The target was a DUF6941 family protein from Micrococcus luteus, possibly just one domain of it: MENSSPQEPVLDYAFLAEYARVEGNSLTAVGASFTLLEVPSLPLSTTIYVAGRFRAPEHGDPFAVTVTAGKADDEAAISMSATFDPKTAMHPYRDRVGITFAVGLPVQLATTGLKQISILIDDQPARDLYFEVMGPDAAAE

The starting binder was an antibody Fv: VH: EVHLLESGGNLVQPGGSLRLSCAASGFTFSDSFMSWVRQAPGKGLEWVSGVSTGDKFKDYADAVKGRFTITRDNSKNTLYLQMNSLRAEDTAIYYCAKGEGTFQSLEGMSWGQGTLVTVSS VL: DIQMTQSPSSLSASVGDRVTITCQASQDVYGGLAWYQQKPGKAPELRIYDADRLETGVPSRFSGSGSGTDFTFTISSLQPEDIATYYCQQLRQIPYTFGPGTKVDIK

Predicted structure:
């Protein structure tokens, strides 16, 4: 599938973390790639990080990224967006530029169960990430 | 250069209402997490409320929940705080604050100069 | 809520002295901590973000360190223009609470 979309930005990888930040051209992450969040009580307001790397054509057009949380049985999704410009990111990665990112999402967890975080590039789905919330379910009633 | 200008602070009686505005320029407003922070006379800083870039995720400090409503109008680059059922303890300078960070993450805040709200009989 | 404390509540030092302020969080905030300077009658100004990163245009005499629950703000050589109250703020969890502040004066 190497040449199917050479001119479009793509998500190289992404993961959930308890904390993440970009340092130069790399990531520092704590509790990276978690799929389970044990909580002492609900509801809980906290920050969940999404971290990873985009690949974009060298000198390509700016692109928009949206990260959405709260998909599972919530009536409204939390949405955060940014515009990335490959022309200002000089991190070479196999004939393209790599754009390392880390975003802290403020979330409110109301119930236990499966939760979803979605990543979109230019309004097109790029990745869904999932985690399970476990612990006391004081708000589920 | 980031510019935040708050307005709408006034003297009101307990139980009254006010609407604060914050005019923003010098940055892409629609890409920024926005907050209100207050400071009572001679006291420290207290975070009041915040709103995501899409005007969907909103949260409030317990002291104001149910009485204050944060909104934003990205077409006018303006943040609002509707304050109802005001109490004497709401007396403070109210600052508009822009989240700082590489991807809308809150790594810190840039501040306007504030607007004074006085709640007194 | 995450409770934030600061020490000392106030201090006086001479020009050129090293000044150290500490901040503690009641639970792990990882690196999600900022330091602000507030001069009398003015809005707060960001000095350190993400625990140890210097905001653009801030003099190099300012620095931050720490992670988790214990954080330190340092002015390596105090200057007259550094008279202010300094606040830490955690940005891990809403409400994004502030420390009570540390007032710094010149002897």
């Amino acid at each position: 599938m190497e040449n199917s979309s050479p001119q479009e930005p793509v998500l190289d990888y992404a993961f959930l973390a308890e904390y993440a930040r970009v340092e130069g051209n790399s990531l520092t992450a704590v509790g990276a790639s978690f799929t389970l969040l044990e909580v002492p009580s609900l509801p809980l307001s906290t920050t969940i990080y999404v971290a990873g790397r985009f690949r974009a054509p060298e000198h390509g057009d700016p692109f928009a990224v949206t990260v959405t949380a709260g998909k599972a049985d919530d009536e409204a999704a939390i949405s955060m967006s940014a515009t990335f410009d490959p022309k200002t990111a000089m991190h070479p990665y196999r004939d393209r530029v790599g754009i390392t990112f880390a975003v802290g999402l403020p979330v409110q967890l109301a119930t236990t169960g499966l939760k979803q975080i979605s990543i979109l590039i230019d309004d097109q789905p790029a990745r869904d990430l999932y985690f399970e919330v476990m612990g006391p379910d004081a708000a589920a009633e | 250069e980031v510019h935040l200008l708050e307005s709408g602070g006034n003297l009101v009686q307990p139980g009254g209402s006010l609407r604060l505005s914050c005019a923003a320029s010098g940055f892409t407003f629609s890409d920024s997490f926005m907050s209100w922070v207050r400071q009572a006379p001679g006291k420290g800083l207290e975070w009041v409320s915040g709103v995501s870039t899409g005007d969907k995720f909103k949260d409030y400090a317990d002291a104001v929940k149910g009485r204050f409503t944060i909104t934003r109008d990205n077409s006018k680059n303006t943040l609002y705080l509707q304050m109802n059922s005001l109490r004497a303890e709401d007396t403070a300078i109210y600052y508009c604050a822009k989240g700082e960070g590489t991807f809308q993450s809150l790594e810190g805040m840039s501040w306007g100069q504030g607007t004074l709200v006085t709640v007194s009989s | 809520d995450i409770q934030m404390t600061q020490s000392p509540s106030s201090l006086s030092a001479s020009v050129g002295d090293r000044v150290t302020i500490t901040c503690q969080a009641s639970q792990d905030v990882y690196g999600g901590l900022a330091w602000y300077q507030q001069k009398p009658g003015k809005a707060p100004e960001l000095r350190i973000y993400d625990a140890d990163r210097l905001e653009t245009g801030v003099p190099s005499r300012f620095s931050g360190s720490g992670s988790g629950t214990d954080f330190t703000f340092t002015i390596s050589s105090l200057q007259p223009e550094d008279i202010a109250t300094y606040y830490c703020q955690q940005l891990r969890q809403i409400p994004y609470t502030f420390g009570p502040g540390t007032k710094v004066d010149i002897k």

The site consisted mostly of strands. The heavy chain (HC) met a largely nonpolar surface, with HC F103 nestled among V65, V67, F84, F101 and V103, and HC F33 against P106. The light chain (LC) faced a more polar area around E18, Y19, R21 and T47. Residues without a chain label belong to the target, and numbering is sequential along each chain. All structures and effects were computed, with outcomes drawn from comparing predicted interfaces, and nothing was measured.

The first candidate, HC G101I, was predicted to outperform the starting design. This CDR-H3 glycine had made no steady contact, whereas isoleucine packed against M80 and P106, probably covering unused hydrophobic surface. HC F103 and HC Q104 also gained backbone hydrogen bonds to A102 and V22, respectively. This became the running best.

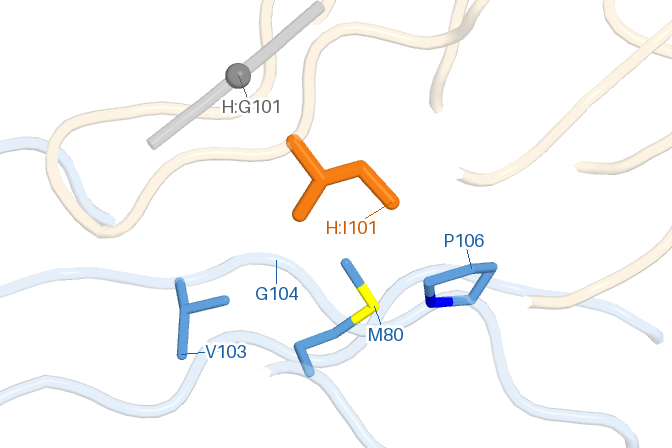
HC G101I near M80 and P106, with the old residue in gray, the new side chain in orange and target residues in blue. The close-ups each come from a single predicted structure, whose polar contacts are dashed; only those that persist from model to model count as bonds in the text.

With HC T53N/I101F/T102S, the binder was expected to bind about equally well. Asparagine kept the hydrogen bond to the S79 backbone but lost contact with M80. Phenylalanine still reached M80, trading P106 for G104, and serine only grazed the target, as threonine had. The running best stood.

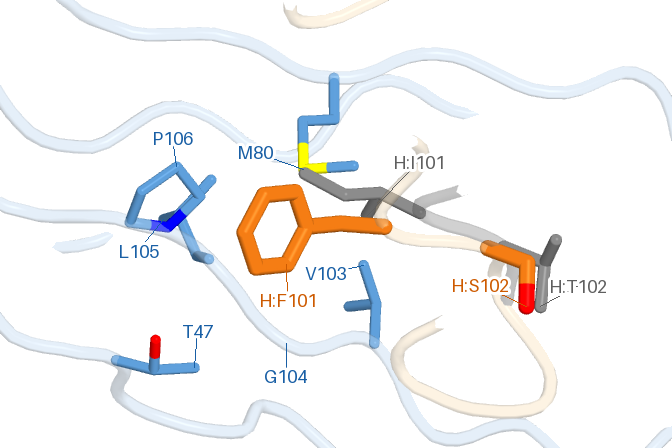
HC I101F/T102S with M80, V103, G104 and P106.

Engineered into the running best, HC Q104L loosened predicted binding and was dropped. Glutamine had packed on V22 while its backbone hydrogen-bonded to V22 and A102. Leucine lost both bonds and merely brushed the target, suggesting that a side chain can influence how its own backbone sits.

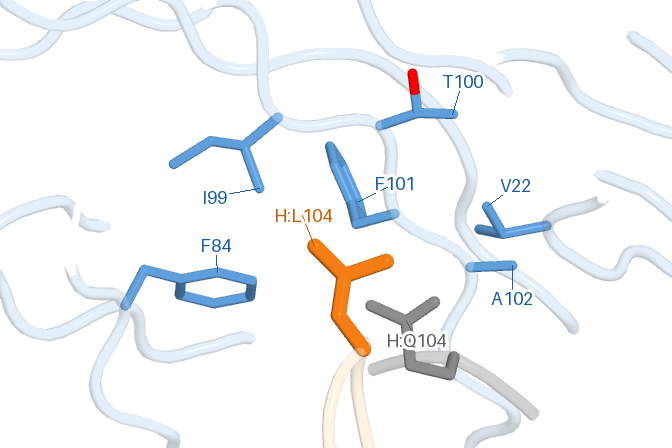
HC Q104L with V22, F84, T100 and A102.

The modelled consequence of LC R92K was strengthened binding. In CDR-L3, lysine preserved arginine's salt bridge to E18 and its hydrogen bonds with E18 and T47, while its backbone gained a bond to T46. The slimmer cation may have fitted this polar spot more easily, and it was carried forward.

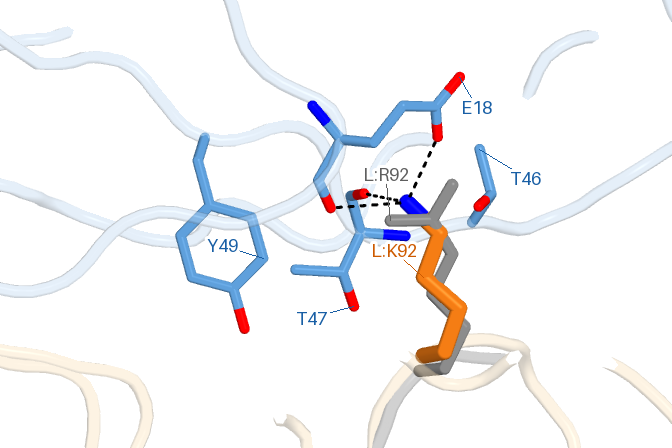
LC R92K with E18, T46, T47 and Y49.

The candidate combining HC T53E/F57Q with LC G32A outperformed the running best in the prediction. In CDR-H2, threonine had bonded to the A77 backbone in the preceding model, while glutamate lay against S79 and bonded to its backbone. Glutamine retained phenylalanine's packing on A76 and Q108 and added hydrogen bonds to the backbones of E75, P106 and Q108. The alanine made only glancing contacts with Y19 and Y49. Exposed target backbone plausibly favored polar partners, though no single change could be credited. All three were kept.

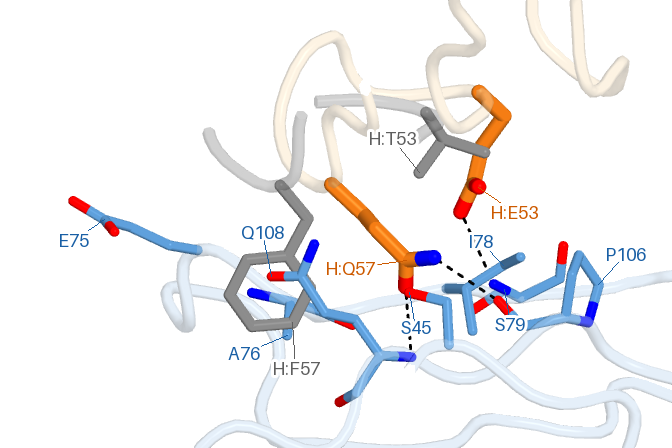
HC T53E/F57Q with E75, A76, S79, P106 and Q108.

If HC E100H was made, predicted binding stayed about the same. Neither side chain at this CDR-H3 position held a steady target contact, which probably explained the indifference. Glutamate remained.

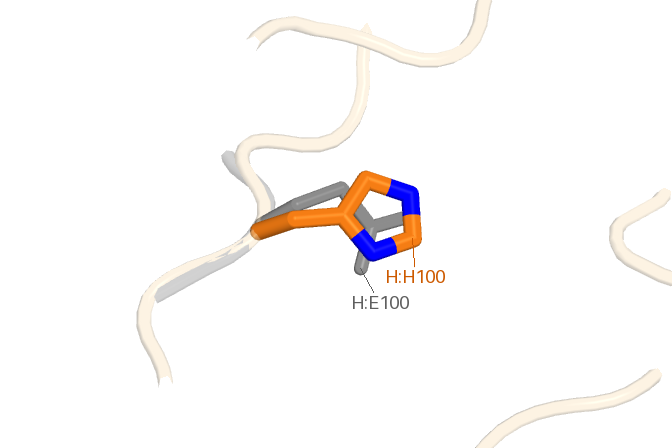
HC E100H, with no target residue close enough to draw.

Introduced together, HC F33V and LC G31S/D50Q greatly loosened modelled binding. Valine fell short of P106, where the CDR-H1 phenylalanine had packed. Glutamine stayed against R21 but gave up aspartate's hydrogen bond to Y19, along with a negative charge beside the arginine. Serine gained packing on Y19, while elsewhere HC Q57 lost its bond to P106. The damage could not be assigned to one change, and the set was discarded.

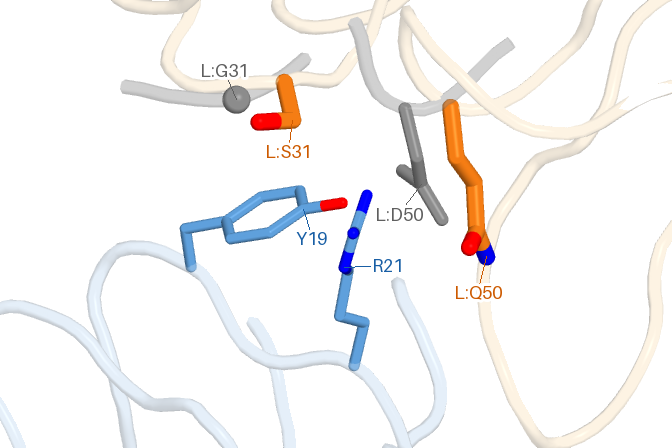
LC G31S/D50Q with Y19 and R21.

Pairing HC Q104E with LC Y96W strengthened predicted binding. Glutamate, polar and shaped much like glutamine, preserved the V22 packing and both backbone bonds. Tryptophan's larger ring packed on P106, which tyrosine had only skimmed. New bonds also linked HC S52 to the A77 backbone and HC S105 to the A102 backbone. Better coverage of the proline was a plausible cause, but the changes were not tested apart. Both entered the running best.

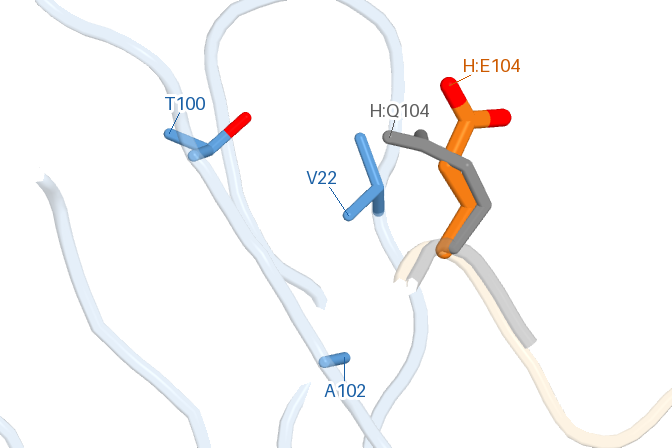
HC Q104E with V22, T100 and A102.

HC D59N with LC A32L/D50L was predicted to underperform the running best by a wide margin. Asparagine maintained the hydrogen bonds to S45 and Q108, and LC L32 extended alanine's packing from Y19 to T47 and Y49. LC L50, however, lost both the Y19 bond and the packing on R21, and CDR-H2 shed contacts with A77 and P106. As before, removing the aspartate accompanied a large drop, implicating it without isolating it. None was retained.

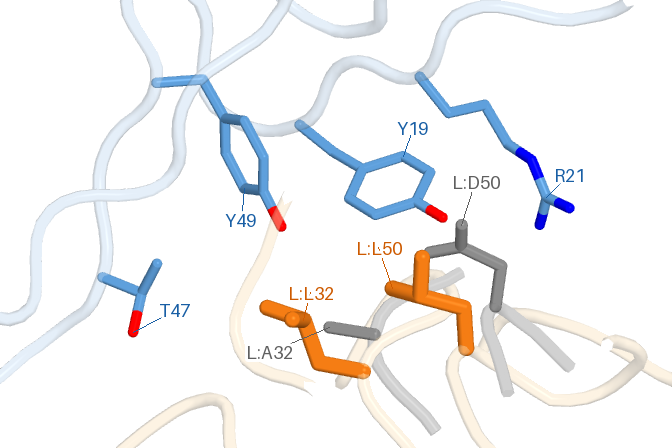
LC A32L/D50L with Y19, R21, T47 and Y49.

With HC F33M/S52W and LC I94T, the binder was expected to bind far worse. Methionine made no steady contact where phenylalanine had covered I78 and P106. Tryptophan reached both residues and bonded to the P106 backbone, but serine's bond to A77 disappeared. In CDR-L3, threonine hydrogen-bonded to S45 yet lost isoleucine's backbone pairing with it and its packing on S45 and P106. The new bulk apparently could not replace the original fit around the proline, and the candidate was set aside.

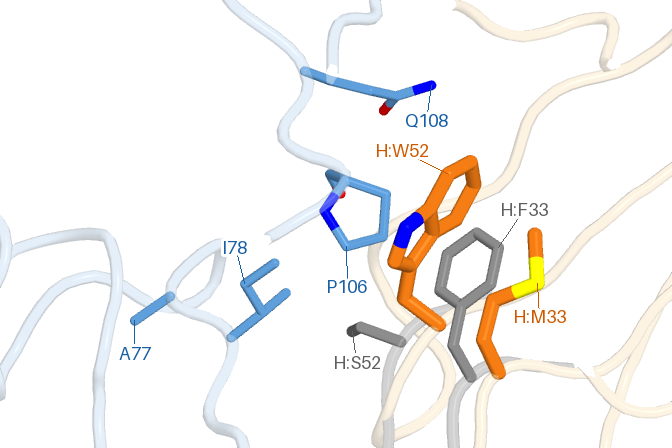
HC F33M/S52W with A77, I78, P106 and Q108.

Built into the running best, HC E104I with LC G31D/D52L fared far worse in the prediction and was rejected. The model could not place this binder with confidence, so its contacts were unknown. Previously, HC E104 had paired with V22 and A102, LC D52 had formed a salt bridge with R21, and LC G31 had sat lightly against Y19. Disturbing any of these might have contributed.

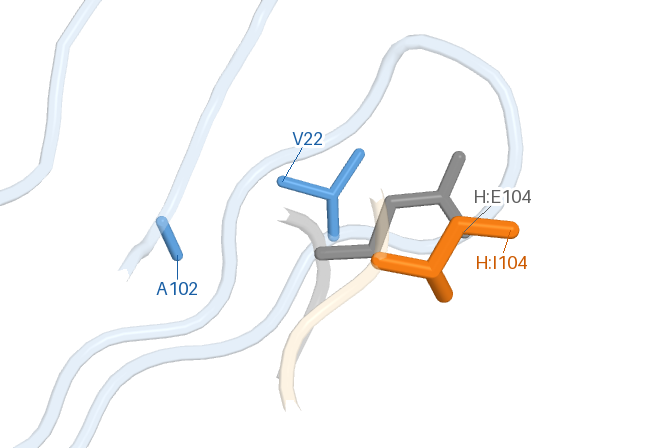
HC E104I with V22 and A102, in an uncertain pose.

The computed consequence of HC D59L was weakened binding. Aspartate had hydrogen-bonded to S45 and Q108, whereas leucine could only rest against Q108. Nearby, HC S52 and HC K58 also lost bonds. Since asparagine had preserved the S45 and Q108 bonds, those seemed to need a polar group more than a charge. Aspartate stayed.

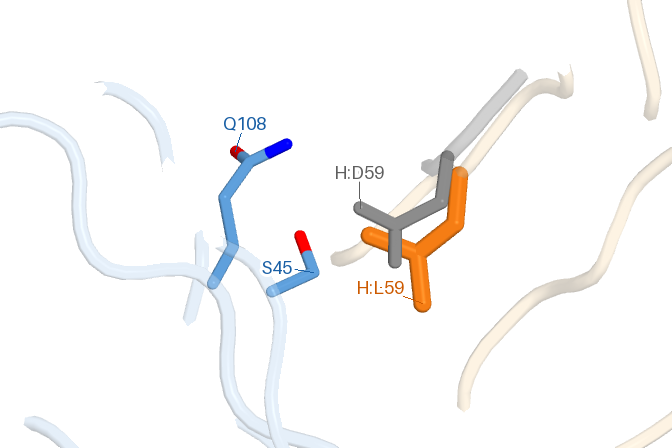
HC D59L with S45 and Q108.

The candidate HC F33Y/E53Y/Q57R underperformed the running best in the model. HC Y33 kept P106 but lost I78, and HC Y53 lay on S79 without bonding to its backbone. Arginine exchanged glutamine's bonds to the P106 and Q108 backbones for one to A76. A thinner hydrogen-bond network was a likely cost, and the three were not adopted.

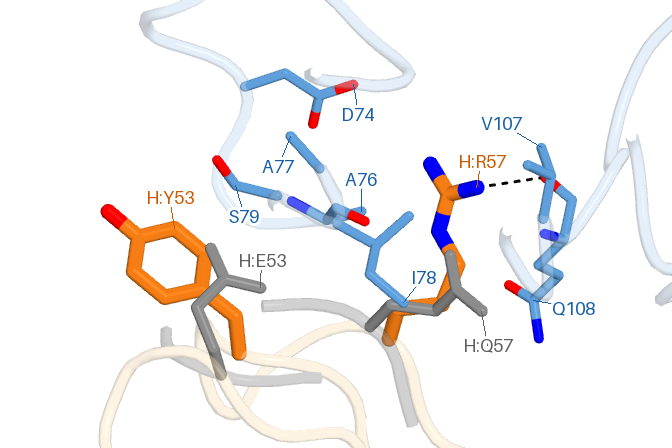
HC E53Y/Q57R with A76, S79 and Q108.

With HC L106I, the binder was predicted to bind about as well as before. This CDR-H3 leucine had only brushed T47 and Y49. Isoleucine packed on G104, while HC K56 lost contact with A77. The exchange brought no clear benefit, so leucine remained.

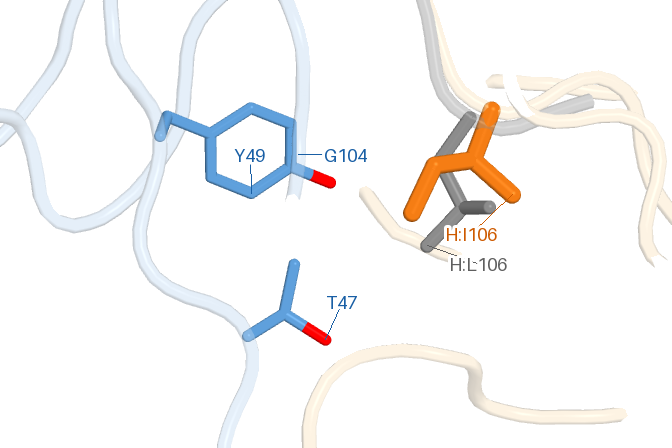
HC L106I with T47, Y49 and G104.

The best design overall carried HC T53E/F57Q/G101I/Q104E and LC G32A/R92K/Y96W, and its confidently modelled interface was predicted to be far better than the starting one: VH: EVHLLESGGNLVQPGGSLRLSCAASGFTFSDSFMSWVRQAPGKGLEWVSGVSEGDKQKDYADAVKGRFTITRDNSKNTLYLQMNSLRAEDTAIYYCAKGEITFESLEGMSWGQGTLVTVSS VL: DIQMTQSPSSLSASVGDRVTITCQASQDVYGALAWYQQKPGKAPELRIYDADRLETGVPSRFSGSGSGTDFTFTISSLQPEDIATYYCQQLKQIPWTFGPGTKVDIK

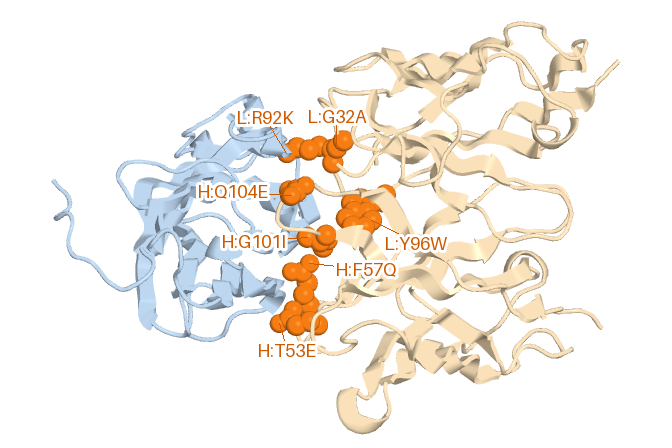
The final complex, with the target in pale blue, the binder in pale orange and the changed side chains as orange spheres.

Against this target, the predictions favored hydrophobic packing surrounded by polar contacts. HC F103, never varied, occupied the nonpolar patch around F84 and F101. HC I101 covered M80 and P106, and HC F33, LC I94 and LC W96 also gathered around that proline. Polar side chains at HC 52, 53, 57 and 59 supplied hydrogen bonds to the backbone at A77, S79, P106 and Q108, and to S45. Glutamine or glutamate at HC 104 supported backbone pairing with V22 and A102. On the light chain, the favored arrangement placed lysine at LC 92 against E18 and T47, and aspartates at LC 50 and 52 beside R21.

The clearest things to avoid were leucines at HC 59 and HC 104, each of which weakened predicted binding on its own. Replacing HC F33, LC D50 or LC D52 also looked risky, although that evidence came only from combined changes.